Researcher: The target is a lipocalin family protein from Flavobacterium, possibly a single domain of it: MKKIFTLALGFLVLASCSSDDNGSSIDASKFTDKKWYAVSIKVLGQTIPADSDYPECGREYIMFKTGGVFATSYFNEDCQEFVEVGSWVLDGKTIATNQDGSITNAKIKKLTDTQLQVTTQEDYNEDGKTETITLLLSSN

The starting design is a 91-residue minibinder: SWEIEFEANGKKYTLDIDGKTATLYDSKGKELKSKEIEFSDDREPFTPSDDATVNAMQPKDNIYIVIGDSDGSYYAFQINLKTFSLKAEAN

Computed backbone of the complex, before any changes:
């Protein structure tokens, strides 16, 4: 029996049409194929340490693989690690991800060998307006 | 073999995976491109599970398609929709 997977038209994410990738200032090789661990978020003037459901099991990571694969890890309560994959692209300074229909646009604010700082816009306090959320990631 | 059906820019395509070969077809069954899939670490061909997810991003004329399972296994395809260049890899 032949398996057929269907990608519905409405699940495609179009990158910004306003950006020409000629002369992009971000070299994706600086952040690809590395494990990135969340350190903190900053929102509404406060810095909140990153947290996970089972920190005793290990550190959860995200990875932007060459070829457009976006990988995220998590642990269950038995310390079994799972890795889920989605897609990503770089558009100018913005990393756009699509994982299981969840779309995130994360603008790069800082990129070093060991630090990746991105911002997103989310309605953090549920007031109908978005707030800037700054996520600090470390490769260490 | 197994397939991904997708629509982009108002046109339907089928991407057929048979062993180590990915072949792109238009809606009339015309072969547009065929490429060898690059498997990491000598991994054998596999079929995604019934629970696999398909995700895609389309910057301009390129479509990036990822299909994967919760064990971290995946196929990834990059297709230029003007030239039909095709890159395929799996892990």
């Amino acid at each position: 029996m032949k398996k057929i997977f269907t990608l519905a038209l409405g699940f495609l994410v179009l990158a910004s049409c306003s950006s020409d990738d000629n002369g992009s200032s971000i070299d994706a090789s600086k952040f690809t194929d590395k494990k990135w661990y969340a350190v903190s978020i900053k929102v509404l003037g406060q810095t909140i340490p990153a947290d996970s459901d089972y920190p005793e099991c290990g550190r959860e990571y995200i990875m932007f693989k060459t070829g457009g694969v976006f990988a995220t890890s998590y642990f269950n309560e038995d310390c079994q690690e799972f890795v889920e994959v989605g897609s990503w692209v770089l558009d100018g300074k913005t990393i756009a991800t699509n994982q299981d229909g969840s779309i995130t646009n994360a603008k790069i604010k800082k990129l070093t060998d060991t630090q990746l700082q991105v911002t997103t816009q989310e309605d953090y306090n549920e007031d109908g307006k978005t707030e800037t959320i700054t996520l600090l990631l470390s490769s260490n | 073999s197994w397939e991904i059906e997708f629509e982009a820019n108002g046109k339907k395509y089928t991407l057929d995976i048979d062993g180590k070969t990915a072949t792109l077809y238009d809606s009339k069954g015309k072969e547009l491109k065929s490429k060898e899939i690059e498997f990491s670490d000598d991994r054998e061909p596999f079929t995604p599970s019934d629970d696999a997810t398909v995700n895609a991003m389309q910057p301009k004329d390129n479509i990036y398609i990822v299909i994967g399972d919760s064990d971290g296994s995946y196929y990834a395809f990059q297709i230029n929709l003007k030239t039909f260049s095709l890159k395929a890899e799996a892990n």

How does it sit?

Modeller: Every structure and outcome here is computed, with no experiment behind it. The binder's first strand pairs with the target's N-terminal stretch through backbone hydrogen bonds to K3, F5 and L7, while binder E3, D16 and D50 form salt bridges with target K2 or K3. Binder M57, V66 and Y74 lie against the target's sheet, around V69, V85 to V89 and A96 to N98. This design is our initial parent sequence.

Researcher: What does M57H do?

Modeller: It comes out behind in the prediction. Methionine touches target V13, S87 to V89 and A96 to N98. Histidine keeps the sheet contacts and adds a hydrogen bond to S87, but leaves V13, and binder A56 loses its bond to target N98. A rigid, polar ring may fit this partly hydrophobic patch less well.

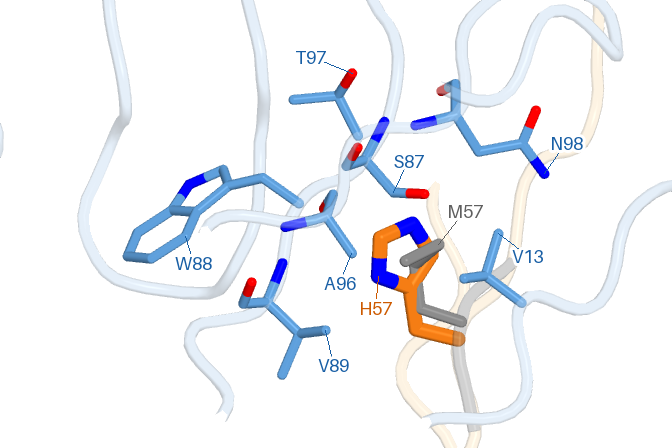
M57H near target V13, S87, V89 and N98, with the old side chain gray, the new one orange and target residues blue. In every panel, a dashed line is a polar contact in that particular model; the text counts only contacts that most of the models share.

Researcher: And A52P/S73F?

Modeller: That design falls behind too. Binder A52 only grazes target F5, and binder S73 grazes target V85; afterwards there is no reliable pose. Either proline's constrained backbone or phenylalanine's bulk could be responsible.

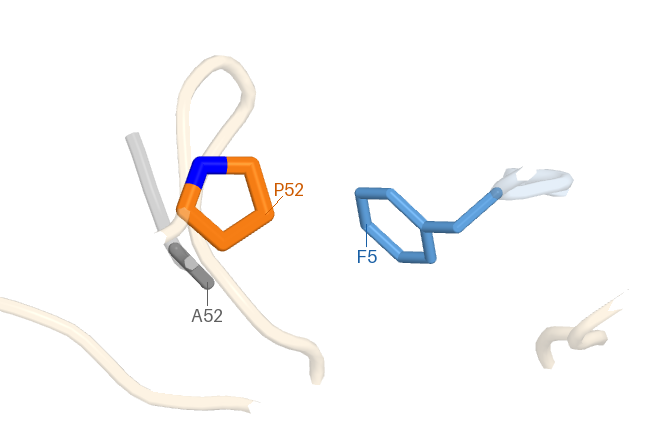
A52P beside target F5.

Researcher: How about E5N?

Modeller: The prediction puts it level with the parent sequence. Asparagine gives up glutamate's contact with target I4 but keeps the backbone bonds to F5 and L7, which seem to matter more here.

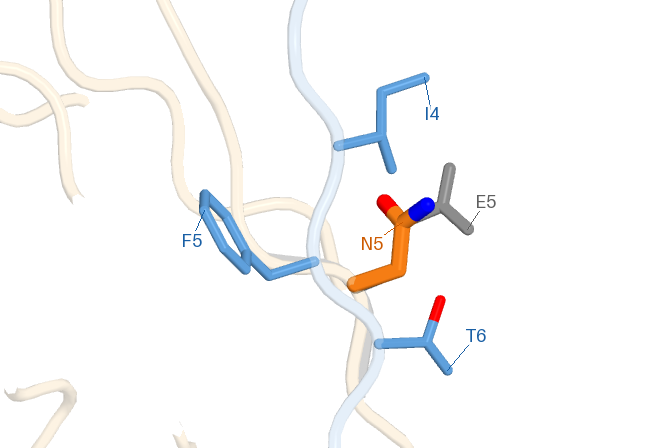
E5N with target I4, F5 and T6.

Researcher: What happens with E3D/Y74W?

Modeller: It finishes about even. Aspartate keeps the salt bridge to target K2 and also touches I4. Tryptophan covers target K65, V69 and V85 as tyrosine does, so another aromatic seems acceptable, although binder S70 and G72 lose their backbone bonds to target V83.

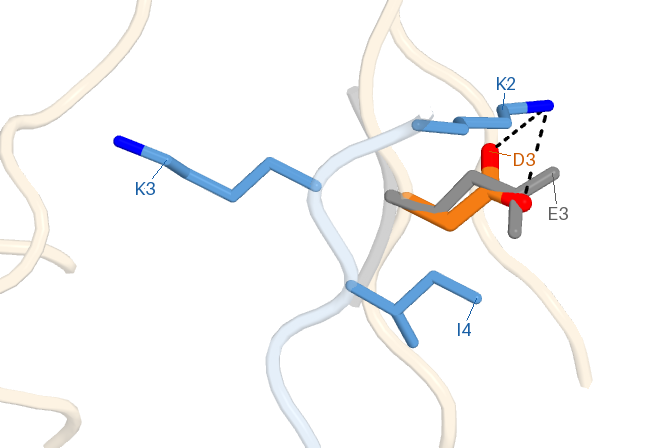
E3D with target K2, K3 and I4.

Researcher: And Y74K?

Modeller: It comes out far behind, and the binder can no longer be placed with confidence. Tyrosine covers target V69 and V85 next to K65. Lysine probably shields those valines poorly and brings like charges together.

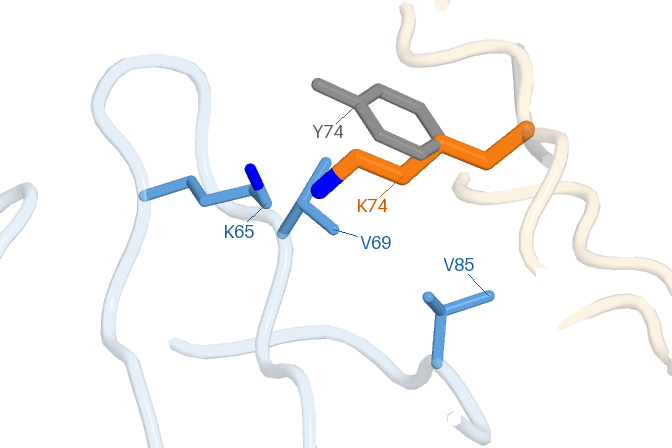
Y74K laid onto the earlier design's pose, with target K65, V69 and V85.

Researcher: What about D16E/M57R?

Modeller: This design lands far behind, with no dependable pose. In the parent sequence, D16 pairs with target K2 and M57 rests on the sheet. Putting arginine's charge against target V89 and A96 is a plausible cost, but the two substitutions cannot be separated.

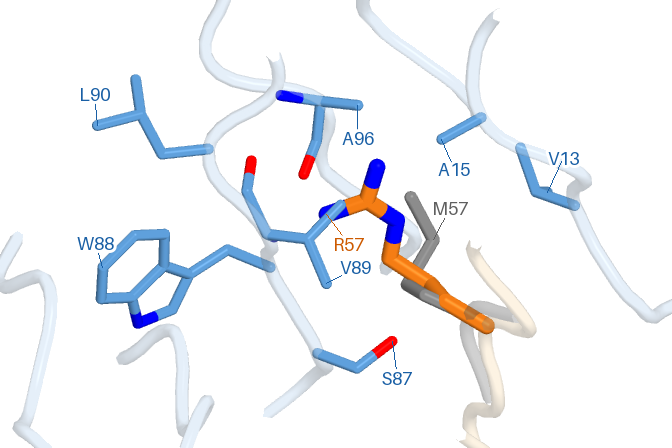
M57R laid onto the earlier design's pose, near target V13, S87, W88, V89 and A96.

Researcher: How does F6W/Q78Y fare?

Modeller: The prediction hardly moves. Tryptophan touches target L7 just as phenylalanine does, and tyrosine gives up only a glancing contact with target G67. Neither larger side chain finds a new partner.

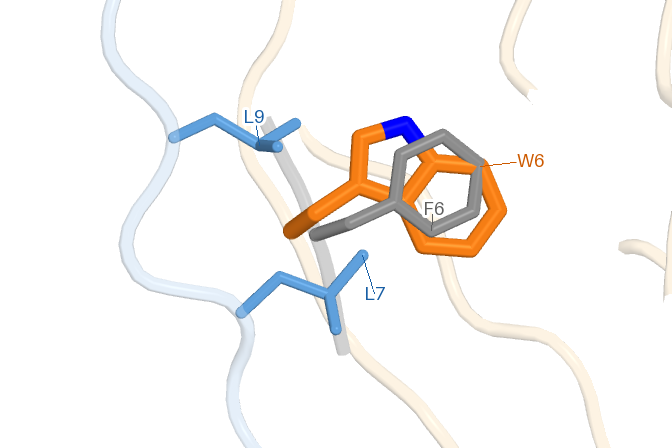
F6W with target L7 and L9.

Researcher: And D16G/I67V?

Modeller: It ties with the parent sequence. Glycine drops the salt bridge to target K2, and the shorter valine no longer reaches target F5. Both contacts appear dispensable, perhaps because binder E3 still pairs with K2 and other residues still cover F5.

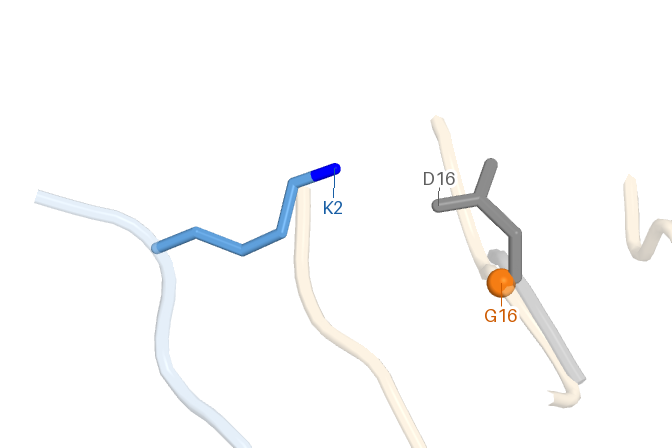
D16G beside target K2.

Researcher: What does Y74E give?

Modeller: A design far behind in the prediction, its pose uncertain. Glutamate could in principle pair with target K65, yet it fares as poorly as lysine. With tryptophan tolerated, the likely need is a broad nonpolar face over target V69 and V85.

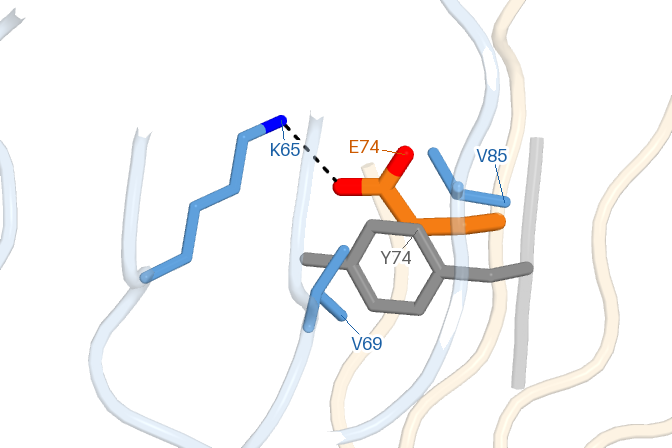
Y74E with target K65, V69 and V85.

Researcher: How about S1D?

Modeller: It comes out level. Serine's hydrogen bond to target K2 becomes a salt bridge, which may add little at an exposed chain end where that lysine already has acidic partners.

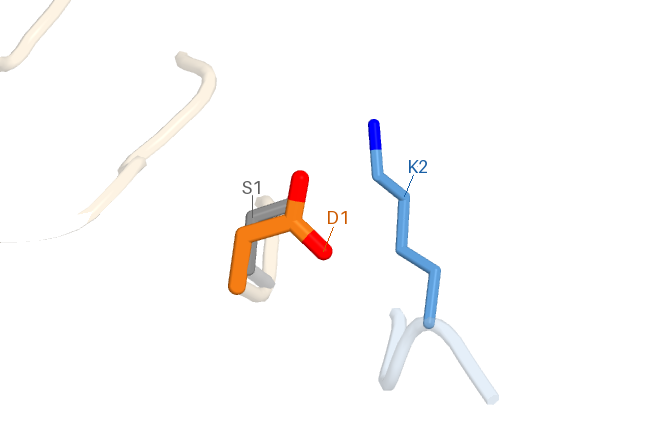
S1D beside target K2.

Researcher: And E3I?

Modeller: Again the prediction is about unchanged. Isoleucine forfeits the salt bridge but lies against target K2 and I4 and keeps the backbone bonds to K3 and F5. Strand pairing seems to count for more than this charge.

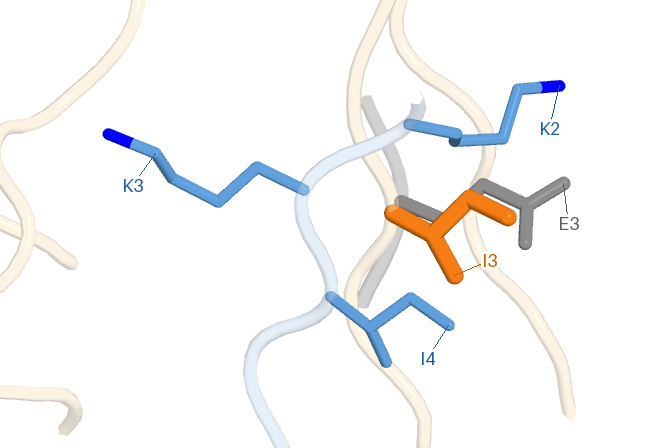
E3I with target K2, K3 and I4.

Researcher: What of Y64K/V66L?

Modeller: It comes out behind, without a trustworthy pose. Binder Y64 leans on target V89, and binder V66 nestles among target V69, V85, G86 and S87. Lysine may cover V89 poorly, or leucine may crowd the sheet; the pair leaves that open.

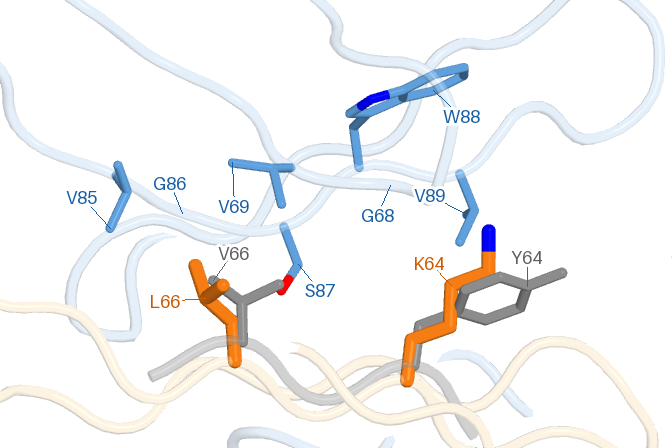
Y64K/V66L with target V69 and V85 to V89.

Researcher: What does M57L do?

Modeller: It comes out ahead in the prediction and becomes the parent sequence. Leucine keeps methionine's contacts with target S87 to V89 and A96 to N98, letting go of V13, while binder I65 now touches target L7. Histidine also loses V13, so that contact does not separate them. I infer that the patch prefers a compact, nonpolar side chain.

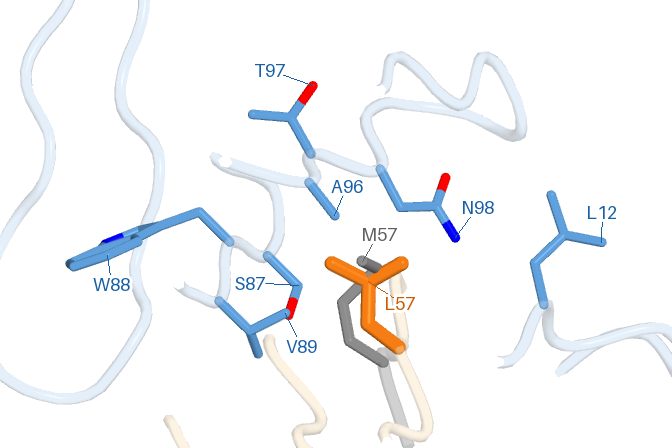
M57L with target S87 to V89 and A96 to N98.

Researcher: And P48I on that background?

Modeller: The design moves ahead, and the substitution is carried forward. Like proline, isoleucine touches target F5 and bonds through its backbone to K3; binder Q58 also gains contact with target F11. Isoleucine may fit the phenyl ring better or free the loop, but the local contacts look the same.

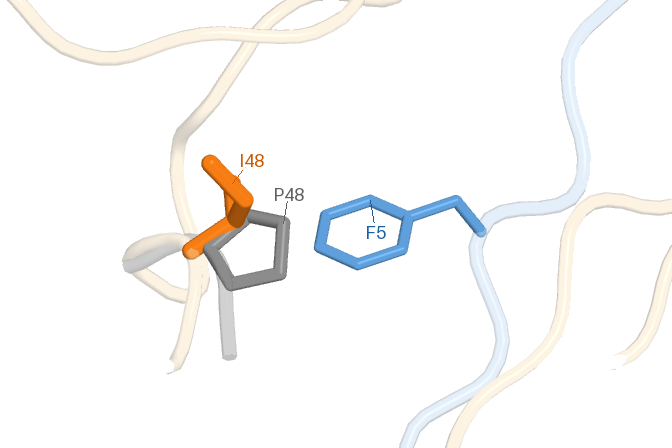
P48I beside target F5.

Researcher: How does R43K/I63L do?

Modeller: It comes out ahead, so both join the parent sequence. Neither arginine nor lysine at binder position 43 holds a lasting target contact, and leucine loses the one I63 has with target F11. The contacts do not explain this gain.

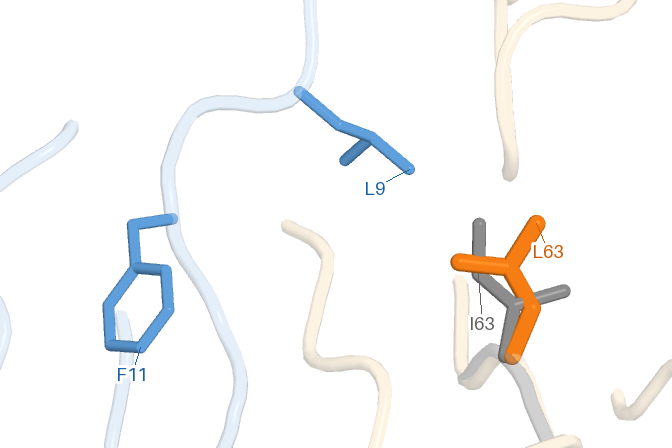
I63L with target L9 and F11.

Researcher: What about E3D/G72A?

Modeller: The prediction puts it ahead, and both are kept. Aspartate retains the salt bridge to target K2 and adds contact with I4. The binder's loop rearranges: D71 now touches target V83 and takes over backbone bonding to it from S70 and G72, while binder Y74 leaves target K65. That shift may help, but E3D's earlier level result involves another partner and parent, so neither substitution can take the credit.

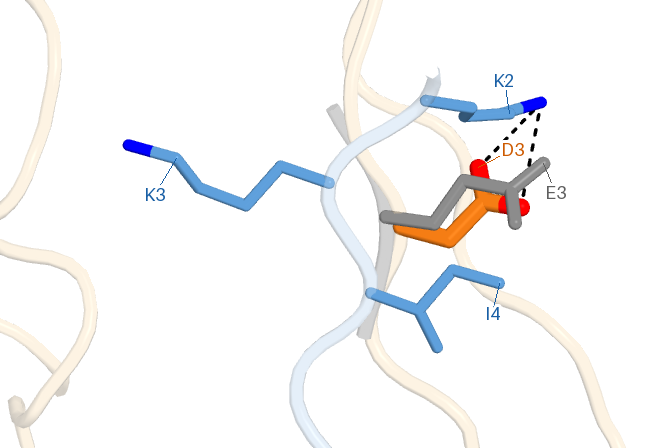
E3D with target K2, K3 and I4.

Researcher: And A52L?

Modeller: It drops far behind. Leucine presses on target F5, which alanine only brushes, but binder I48 loses F5, binder T53 loses target D100, and binder D3 loses target I4. The larger side chain seems to displace its neighbours. The earlier setback with A52P/S73F is also consistent with alanine suiting this spot.

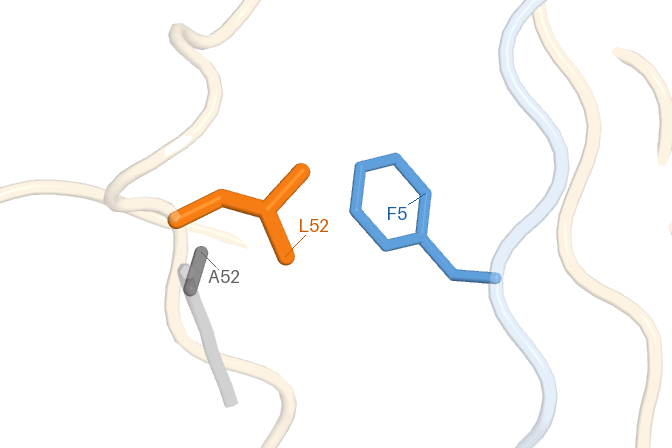
A52L beside target F5.

Researcher: What happens with E5G/D71N?

Modeller: That design comes out far behind. Glycine keeps the backbone bonds to target F5 and L7 but loses I4, while N71 loses the backbone bond to target V83 and scarcely reaches it. E5N loses I4 harmlessly, so I suspect glycine's flexibility in a strand, the loosened loop, or both.

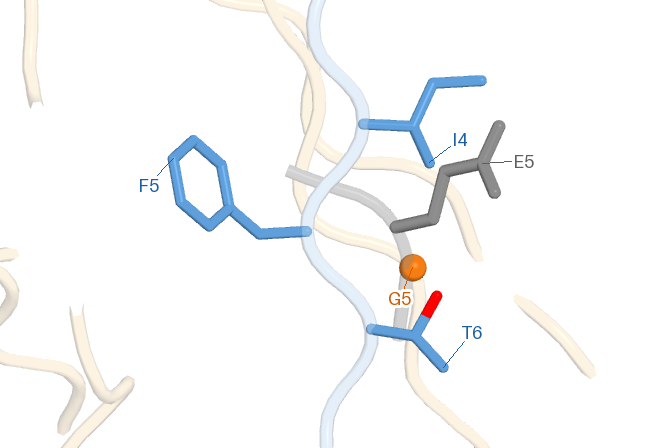
E5G with target I4, F5 and T6.

Researcher: Which design is best overall, and what does this target want?

Modeller: The best carries E3D/R43K/P48I/M57L/I63L/G72A and comes out far ahead of the start, with a confidently predicted interface: SWDIEFEANGKKYTLDIDGKTATLYDSKGKELKSKEIEFSDDKEPFTISDDATVNALQPKDNLYIVIGDSDASYYAFQINLKTFSLKAEAN

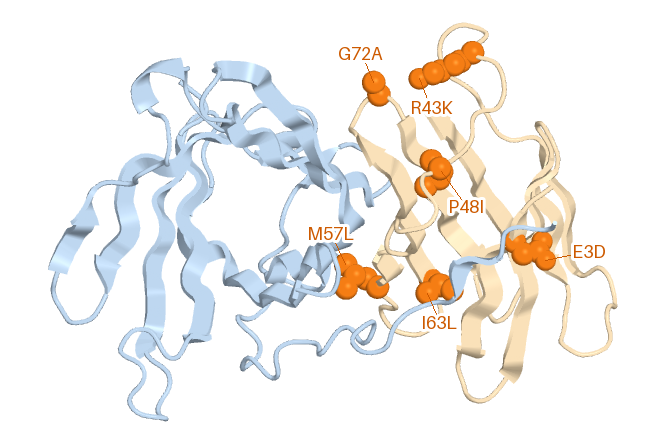
The final complex, with the target pale blue, the binder pale orange and side chains that differ from the start as orange spheres.

The predictions favor backbone pairing of binder positions 3 and 5 with target K3, F5 and L7, together with nonpolar cover on the target's sheet. That means leucine at binder position 57 against target S87 to V89 and A96 to N98, and an aromatic at 74 over target V69 and V85. Binder Y64 and V66 are best retained, though they are only changed together. Around target F5, the predictions favor isoleucine at binder position 48 and a small alanine at 52, and the best design holds target V83 through binder D71. Individual salt bridges to target K2 appear optional.

They disfavor either charge at binder position 74, histidine at 57 and leucine at 52. On the less certain evidence of paired substitutions, they also argue against arginine at 57, glycine at 5 and asparagine at 71.